Biochemist: Which surface of the target does the binder cover? We have an archaeal YkgJ family cysteine cluster protein, possibly just one domain of it, and an 81-residue minibinder.

Target sequence: MKNTNSFFYCKYASQCFECCKETEMVLSNADILRIEKLGYKIQDFAFYEDGFFILKNINGHCVFLVNGKCSIYENRPEGCKYYPLIFDVENNSVVIDKDCPKRDKFNLNNYEYLKSHVLHFVFRLFKEKEERKKNKK

Starting design: RRAGFDAPGDESEDYIIIAIDIVDEVMERNGFDPDDEALLSLLAKEALKILFESASSGDSDSELIAEVEEVLSEKIKRLQQ

Predicted structure:
Amino acid sequence: MKNTNSFFYCKYASQCFECCKETEMVLSNADILRIEKLGYKIQDFAFYEDGFFILKNINGHCVFLVNGKCSIYENRPEGCKYYPLIFDVENNSVVIDKDCPKRDKFNLNNYEYLKSHVLHFVFRLFKEKEERKKNKK
Amino acid sequence: RRAGFDAPGDESEDYIIIAIDIVDEVMERNGFDPDDEALLSLLAKEALKILFESASSGDSDSELIAEVEEVLSEKIKRLQQ
Repeated sequence: MKNTNSFFYCKYASQCFECCKETEMVLSNADILRIEKLGYKIQDFAFYEDGFFILKNINGHCVFLVNGKCSIYENRPEGCKYYPLIFDVENNSVVIDKDCPKRDKFNLNNYEYLKSHVLHFVFRLFKEKEERKKNKK
Repeated sequence: RRAGFDAPGDESEDYIIIAIDIVDEVMERNGFDPDDEALLSLLAKEALKILFESASSGDSDSELIAEVEEVLSEKIKRLQQ
């Protein structure tokens, strides 16, 4: 079981949902199963691309963004629990996403304790991608 | 934007996969918890560093894997001291 007690707290979440617009949130197998248990069909919330399942948008925002709120907040994808922290592959480092409009309001040094969680999650996403590609050939 | 990572180029993606395989093997072989996120992060950063730095040297994949395994094994020995 994944430990879910370590998340990024965004103090702007009540007034900012930019991370839910034109999202490309990659889903783990656990994310997919958790959301399916809520009663959703995978084709309604994700699309497949090169081994990844990626969260769908509708009208320019996440399919789960309803009235400025995430309708599955307690069960949101794990990547949404770390955002705006992302792994910068080219620089081999966890950074604050340049696309976050509040990026300059966060000091990355305050989030050292989350970096290992982010990298572990990213490695799991790539592991699952490779497993899926083997099965689909 | 995206969940967890920037989109890598093809070579960078290949090195991520190689790093995953090596780190998993090294952790398992030495009896570490596969869910030890701090250790995984430490080893993964080191593995990727070696792979990206050696990419321009022309080494074969097997030579790069061996180098990464050696460096990671040495790092683990120091942590177990």

Structural biologist: The binder's N-terminal loop runs along the target's loop at E24 and M25 and its strand at F87. Two binder helices cover the target helix carrying L119, F123 and F126. All structures and outcomes here are computed predictions, unverified by experiment.

Biochemist: Binder A3 rests against the target's M25. Which way does predicted affinity move with A3G?

Structural biologist: It stays put. Glycine only grazes E24 and M25, so the methyl group seems to contribute little. We keep the starting design.

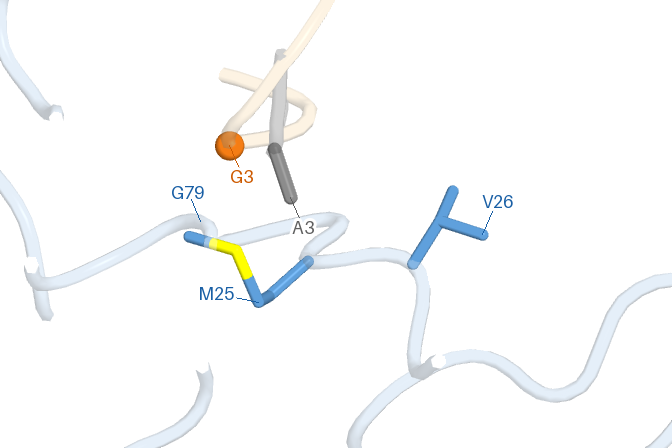
A3G near target M25 and V26, with the old side chain gray, the new one orange and target residues blue. Throughout, dashed lines are the polar contacts of just the one model drawn; the text goes by what most predictions agree on, which may be fewer bonds.

Biochemist: Binder R1 makes a main-chain hydrogen bond with target E24 and lies against D97 and D99. Can R1N be regarded as beneficial?

Structural biologist: No, it is predicted to be inconsequential and isn't kept. Asparagine only brushes this acidic patch, suggesting that the terminal arginine is dispensable.

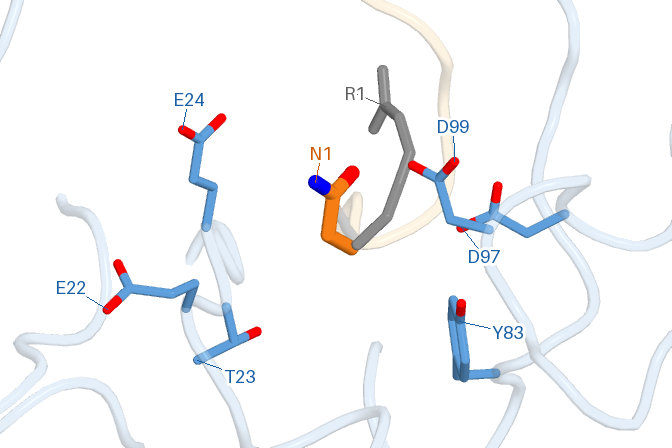
R1N with target E22, E24, D97 and D99.

Biochemist: Binder G4 hydrogen-bonds to target F87, backbone to backbone. Should I prioritize G4P?

Structural biologist: Yes, predicted binding rises, and this becomes the current lead. Proline keeps that bond and nestles against the target's M25, V26, F121 and L125, while binder R2 gains hydrogen bonds to E18 and T23. The ring probably fills a hydrophobic hollow that glycine leaves empty, and may also stiffen the loop.

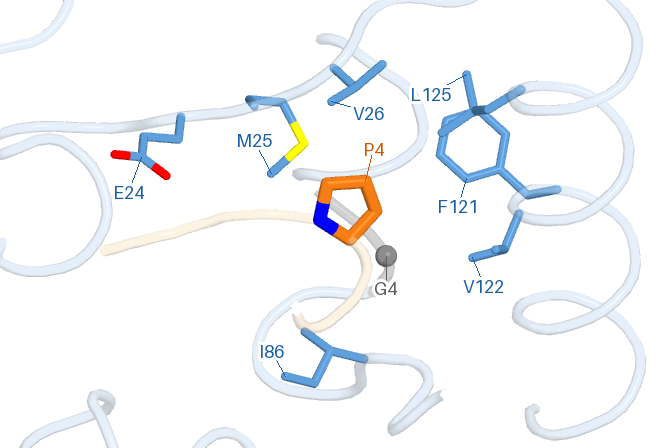
G4P among target M25, V26, F121 and L125.

Biochemist: In the current lead, R1 forms a salt bridge with target E24, S12 hydrogen-bonds to E90, S41 contacts S116 and L119, and L48 lies against F87, N92 and F123. What would R1Q+S12D+S41A+L48P do to engagement?

Structural biologist: Probably weaken it greatly, so we drop the variant. The salt bridge and both serines' hydrogen bonds disappear, A41 shifts to target H120, and P48 loses both phenylalanines. Proline in place of leucine could both remove packing and distort the binder's second helix, but no edit is isolated here.

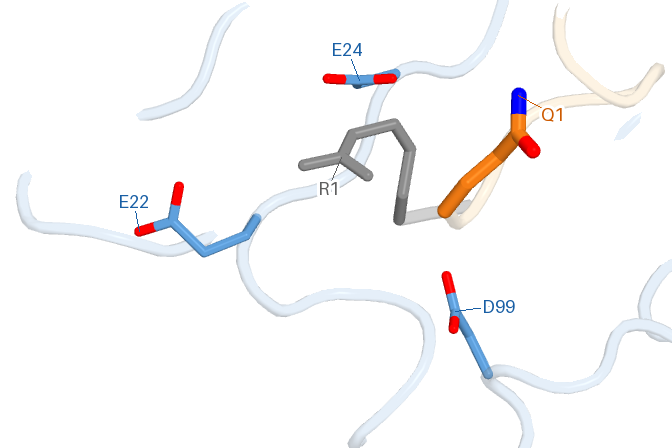
R1Q with target E22, E24 and D99.

Biochemist: The backbone of binder G9 hydrogen-bonds to target E90. Where does affinity go with G9T?

Structural biologist: Upward, in the prediction, and this is now the current lead. Threonine makes the same backbone bond, so the contacts don't explain the gain. It may restrict a flexible loop.

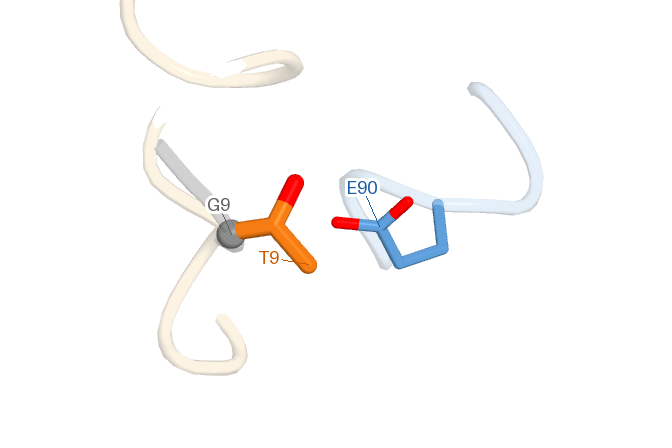
G9T beside target E90.

Biochemist: Binder R2 hydrogen-bonds to target E18, T23, E24, M25 and D99. D6 bonds to the backbone of F87 near the like-charged D88, A38 skims S116, and A44 rests on F123. Is R2I+D6F+A38L+A44E beneficial?

Structural biologist: No, it is predicted to be detrimental and is set aside. I2 keeps the main-chain bonds to E24 and M25 but loses the others. F6 adds a backbone bond to V89, L38 still hardly reaches S116, and E44 puts a charge against F123. The lost bonds or that charge on a greasy surface could be responsible, though I can't separate them.

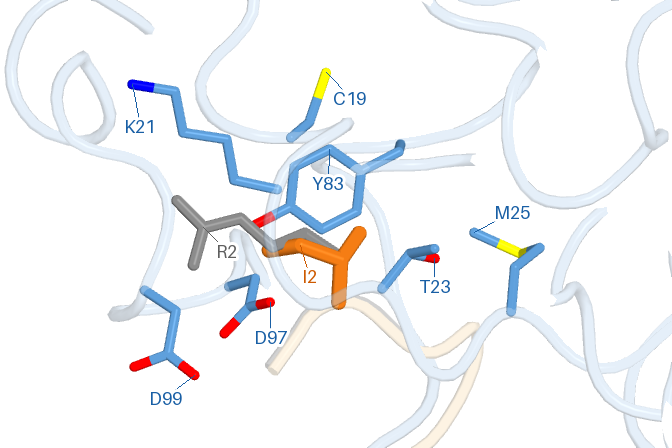
R2I with target C19, T23, Y83 and D99.

Biochemist: Binder S41 hydrogen-bonds to the backbone of target S116 and touches L119. Should I prioritize S41A alone?

Structural biologist: There's no particular reason to, as predicted binding is unchanged, and the current lead stands. Alanine still fits against both residues, so the hydroxyl appears unnecessary.

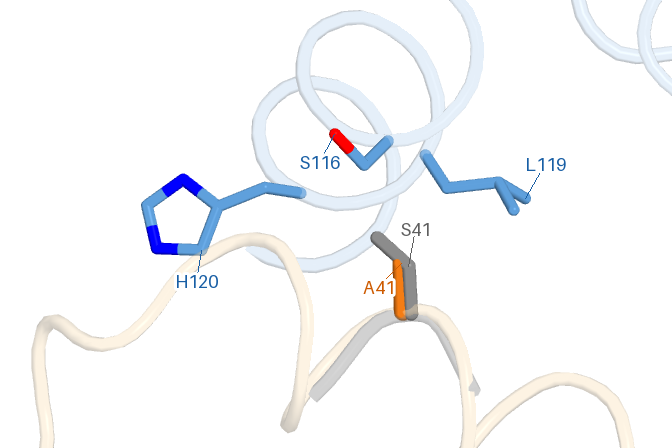
S41A facing target S116, L119 and H120.

Biochemist: Binder A7 has no persistent contact with the target. What do you predict for A7V?

Structural biologist: Probably no change in engagement, so alanine stays. Neighboring binder D6 picks up contacts with target D88 and V89, but valine itself finds nothing to hold.

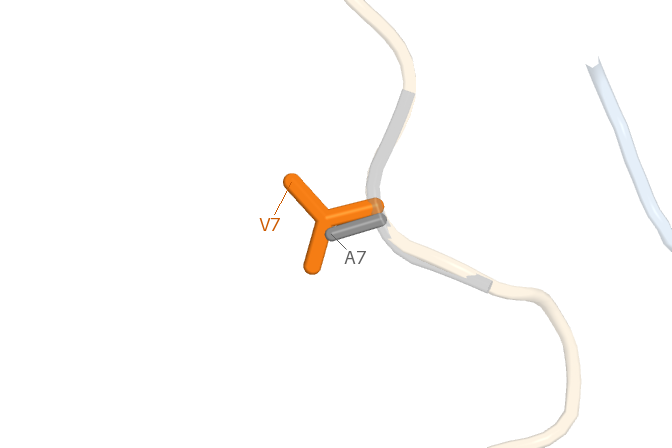
A7V, with no target residue near enough to be drawn.

Biochemist: Binder I16, in the first helix, sits against target V89 and F126. Which direction does affinity take with I16T?

Structural biologist: Downward, by the prediction, so we keep isoleucine. Threonine retains F126 but loses V89, and binder A19 loses touch with target F123. A smaller, more polar side chain probably bridges this hydrophobic surface less well.

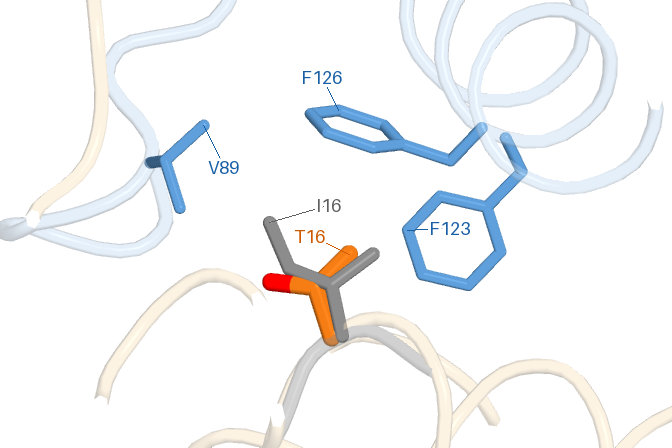
I16T with target V89, F123 and F126.

Biochemist: Binder R1 pairs with target E24, and R2 lies along C19, Y83 and D99. E37 hydrogen-bonds to H117 and touches H120, while S41 contacts S116 and L119. Would R1S+R2K+E37V+S41A help engagement?

Structural biologist: Yes, it is predicted to help, and all four edits enter the current lead. S1 hydrogen-bonds to E24, and K2 keeps most of arginine's contacts while bonding to the backbone of K21. V37 lies against S116, H117 and H120, A41 stays against S116 and L119, and binder A44 now reaches L119. Closer nonpolar packing between the helices may contribute, but no single edit can take the credit, and S41A alone is neutral.

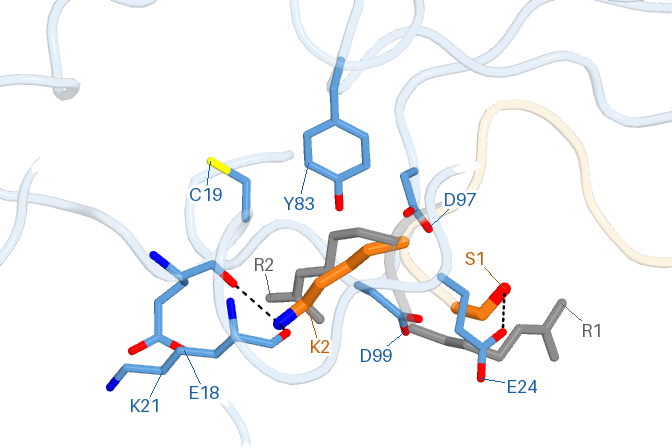
R2K+R1S with target E18, K21, E24, Y83 and D99.

Biochemist: Binder A3 now touches target E24, and P4 fills the hollow by M25 and L125. E13 contacts F126 and forms a salt bridge with K129, and L48 meets F87, N92 and F123. Should I prioritize A3G+P4L+E13A+L48Q?

Structural biologist: No, predicted binding falls sharply, and we discard it. G3 makes only glancing contacts, L4 reaches F121 and V122 but loses M25, V26 and L125, and A13 gives up the salt bridge. Q48 hydrogen-bonds to N92 but leaves F87. A3G is neutral in the starting design, so I suspect the other edits, without knowing which matters most.

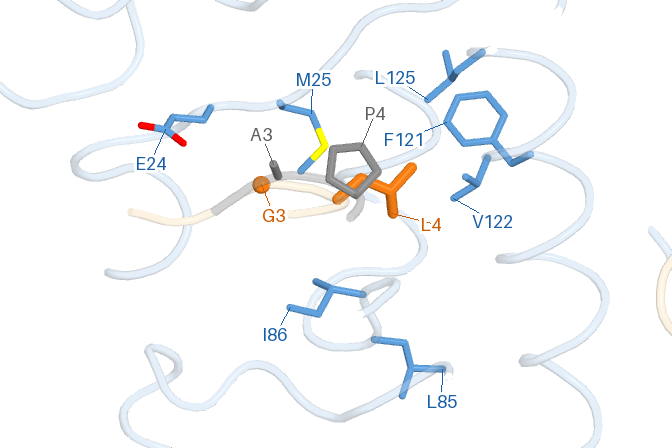
P4L+A3G with target E24, M25, F121, V122 and L125.

Biochemist: Binder A7 still makes no lasting contact. What is the consequence of A7V in the current lead?

Structural biologist: Again, probably no change in engagement, and it isn't adopted. Valine remains clear of the target, so its extra bulk apparently has nothing to fill.

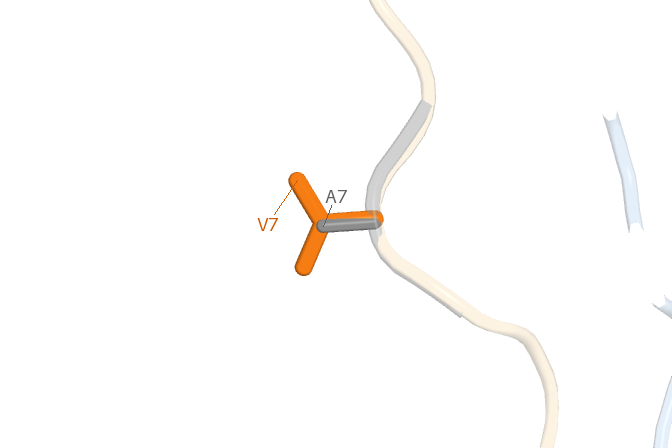
A7V, with no target residue within drawing range.

Biochemist: Binder S12 hydrogen-bonds to target E90. How does affinity move with S12N?

Structural biologist: The predicted affinity holds steady, and serine stays. Asparagine only skims V89 and E90, and binder T9 loses its backbone bond to E90 too. Those bonds seem to count for little.

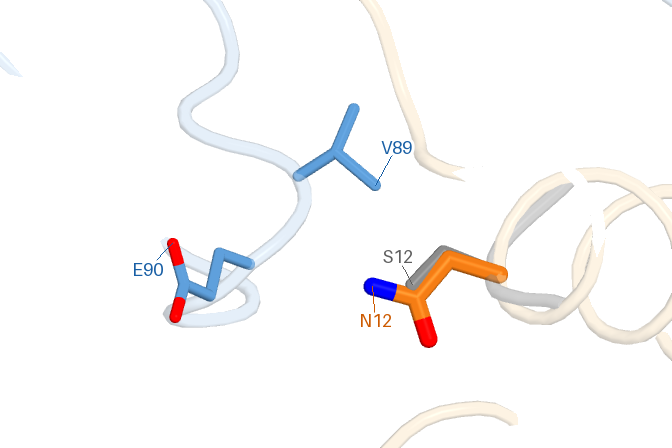
S12N near target V89 and E90.

Biochemist: Binder D6 bonds to the backbones of target F87 and V89, and sits against the negative D88. Is D6R beneficial?

Structural biologist: No, it is predicted to make no real difference and isn't kept. Arginine retains the F87 bond and forms a salt bridge with D88, but loses the V89 bond and approaches the target's positive K98. These effects may cancel.

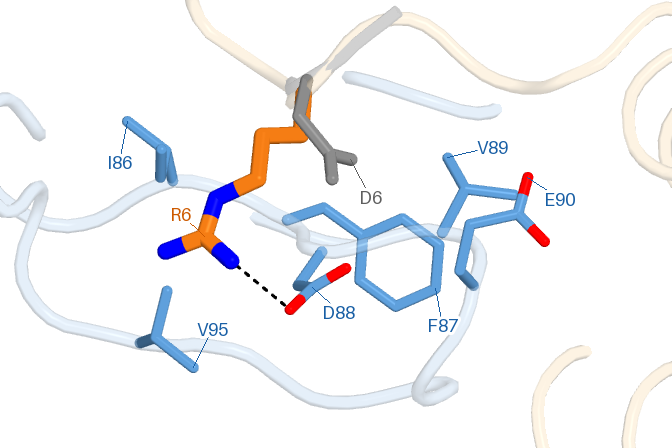
D6R with target F87, D88 and V89.

Biochemist: Binder P34, in the loop between the helices, just brushes target H120. Is P34V worth prioritizing?

Structural biologist: Not particularly. Predicted binding is unchanged, so proline stays. Valine is just as marginal against H120, as suits a position at the rim.

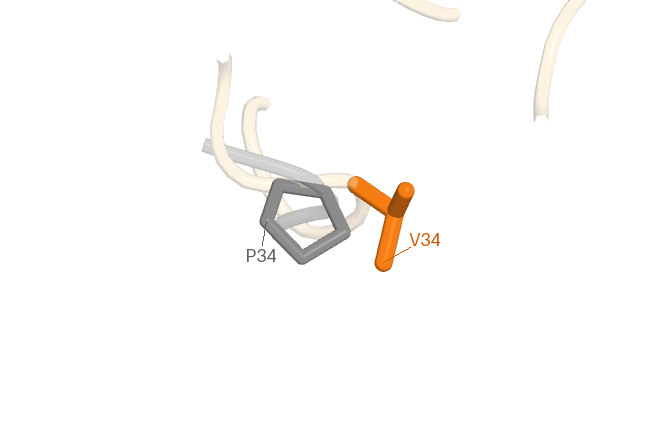
P34V, with no target residue close enough to appear.

Biochemist: Back to binder S12 and its hydrogen bond to target E90. What do you expect from S12A?

Structural biologist: Probably the same engagement, and the current lead stands. Alanine cannot make that side-chain bond and only grazes V89 and E90. As with asparagine, the loss seems cheap, perhaps because water can satisfy the glutamate instead.

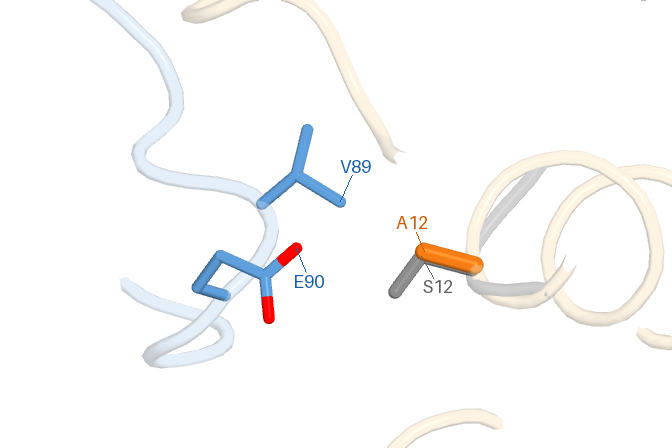
S12A near target V89 and E90.

Biochemist: Binder F5 is surrounded by target V26, F52, F87, V122, L125 and F126. L40 lies on H120 and F123, K45 hydrogen-bonds to N92, and L48 meets F87, N92 and F123. Which way does affinity go with F5V+L40I+K45N+L48E?

Structural biologist: Steeply downward, in the prediction, so none of it is kept. V5 no longer reaches V26, F52 or L125, I40 loses F123, and E48 loses both phenylalanines, although N45 still bonds to N92. A partly emptied pocket and a charge beside aromatic rings are both plausible causes. Every variant replacing L48 fares much worse, but each carries other edits too.

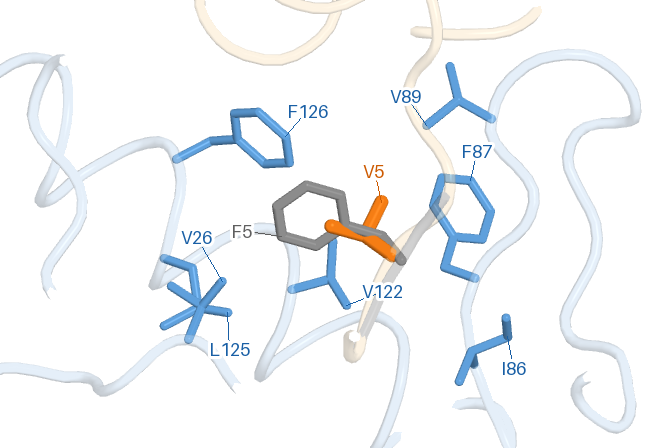
F5V with target V26, F87, V122, L125 and F126.

Biochemist: Binder K2 hydrogen-bonds to target E18, K21, T23, E24 and M25, and lies against C19, Y83 and D99. Would K2R be beneficial?

Structural biologist: No, it is predicted to be inconsequential, and lysine stays. Arginine loses T23 and D99 but keeps the rest. Either long, basic side chain seems to serve, so R2K probably isn't what drives the gain in the variant that introduces it.

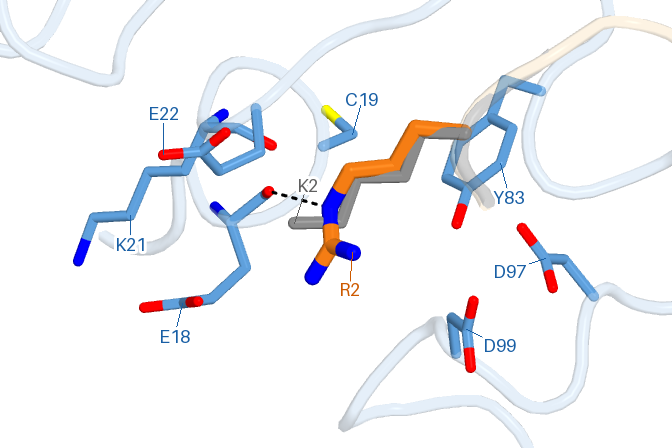
K2R with target E18, C19, K21, Y83 and D99.

Biochemist: Which design is best overall?

Structural biologist: The one carrying R1S+R2K+G4P+G9T+E37V+S41A. It is predicted to bind far better than the starting design, and its interface is modelled with confidence.

Final design: SKAPFDAPTDESEDYIIIAIDIVDEVMERNGFDPDDVALLALLAKEALKILFESASSGDSDSELIAEVEEVLSEKIKRLQQ

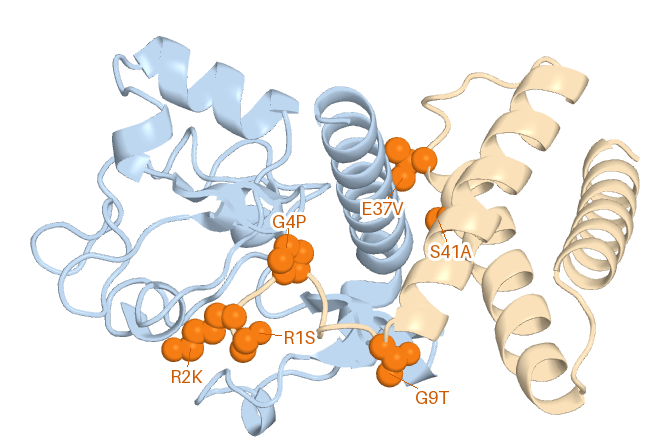
The final complex, with the target pale blue, the binder pale orange and side chains that differ from the start as orange spheres.

Biochemist: So what does this target want from a binder?

Structural biologist: The predictions favor a loop that makes backbone bonds to the target's E24, M25 and F87. Within it, they favor lysine or arginine at binder position 2, proline at 4 to fill the hydrophobic hollow, and threonine over glycine at 9. The large aromatic F5 also looks central, though it is never changed alone.

On the helices, they favor hydrophobic side chains. Binder I16 spans target V89 and F126, and on less direct evidence, L40 and L48 cover F123, while compact V37 and A41 suit the stretch from S116 to H120. Binder positions 1, 3, 6, 7, 12 and 34 tolerate the single edits tried, and a new salt bridge at 6 brings no predicted gain.

The predictions argue against a small polar residue at 16. From combined edits only, they also caution against shrinking F5, replacing P4 with leucine, putting a charge at 44, or putting proline or a polar side chain at 48.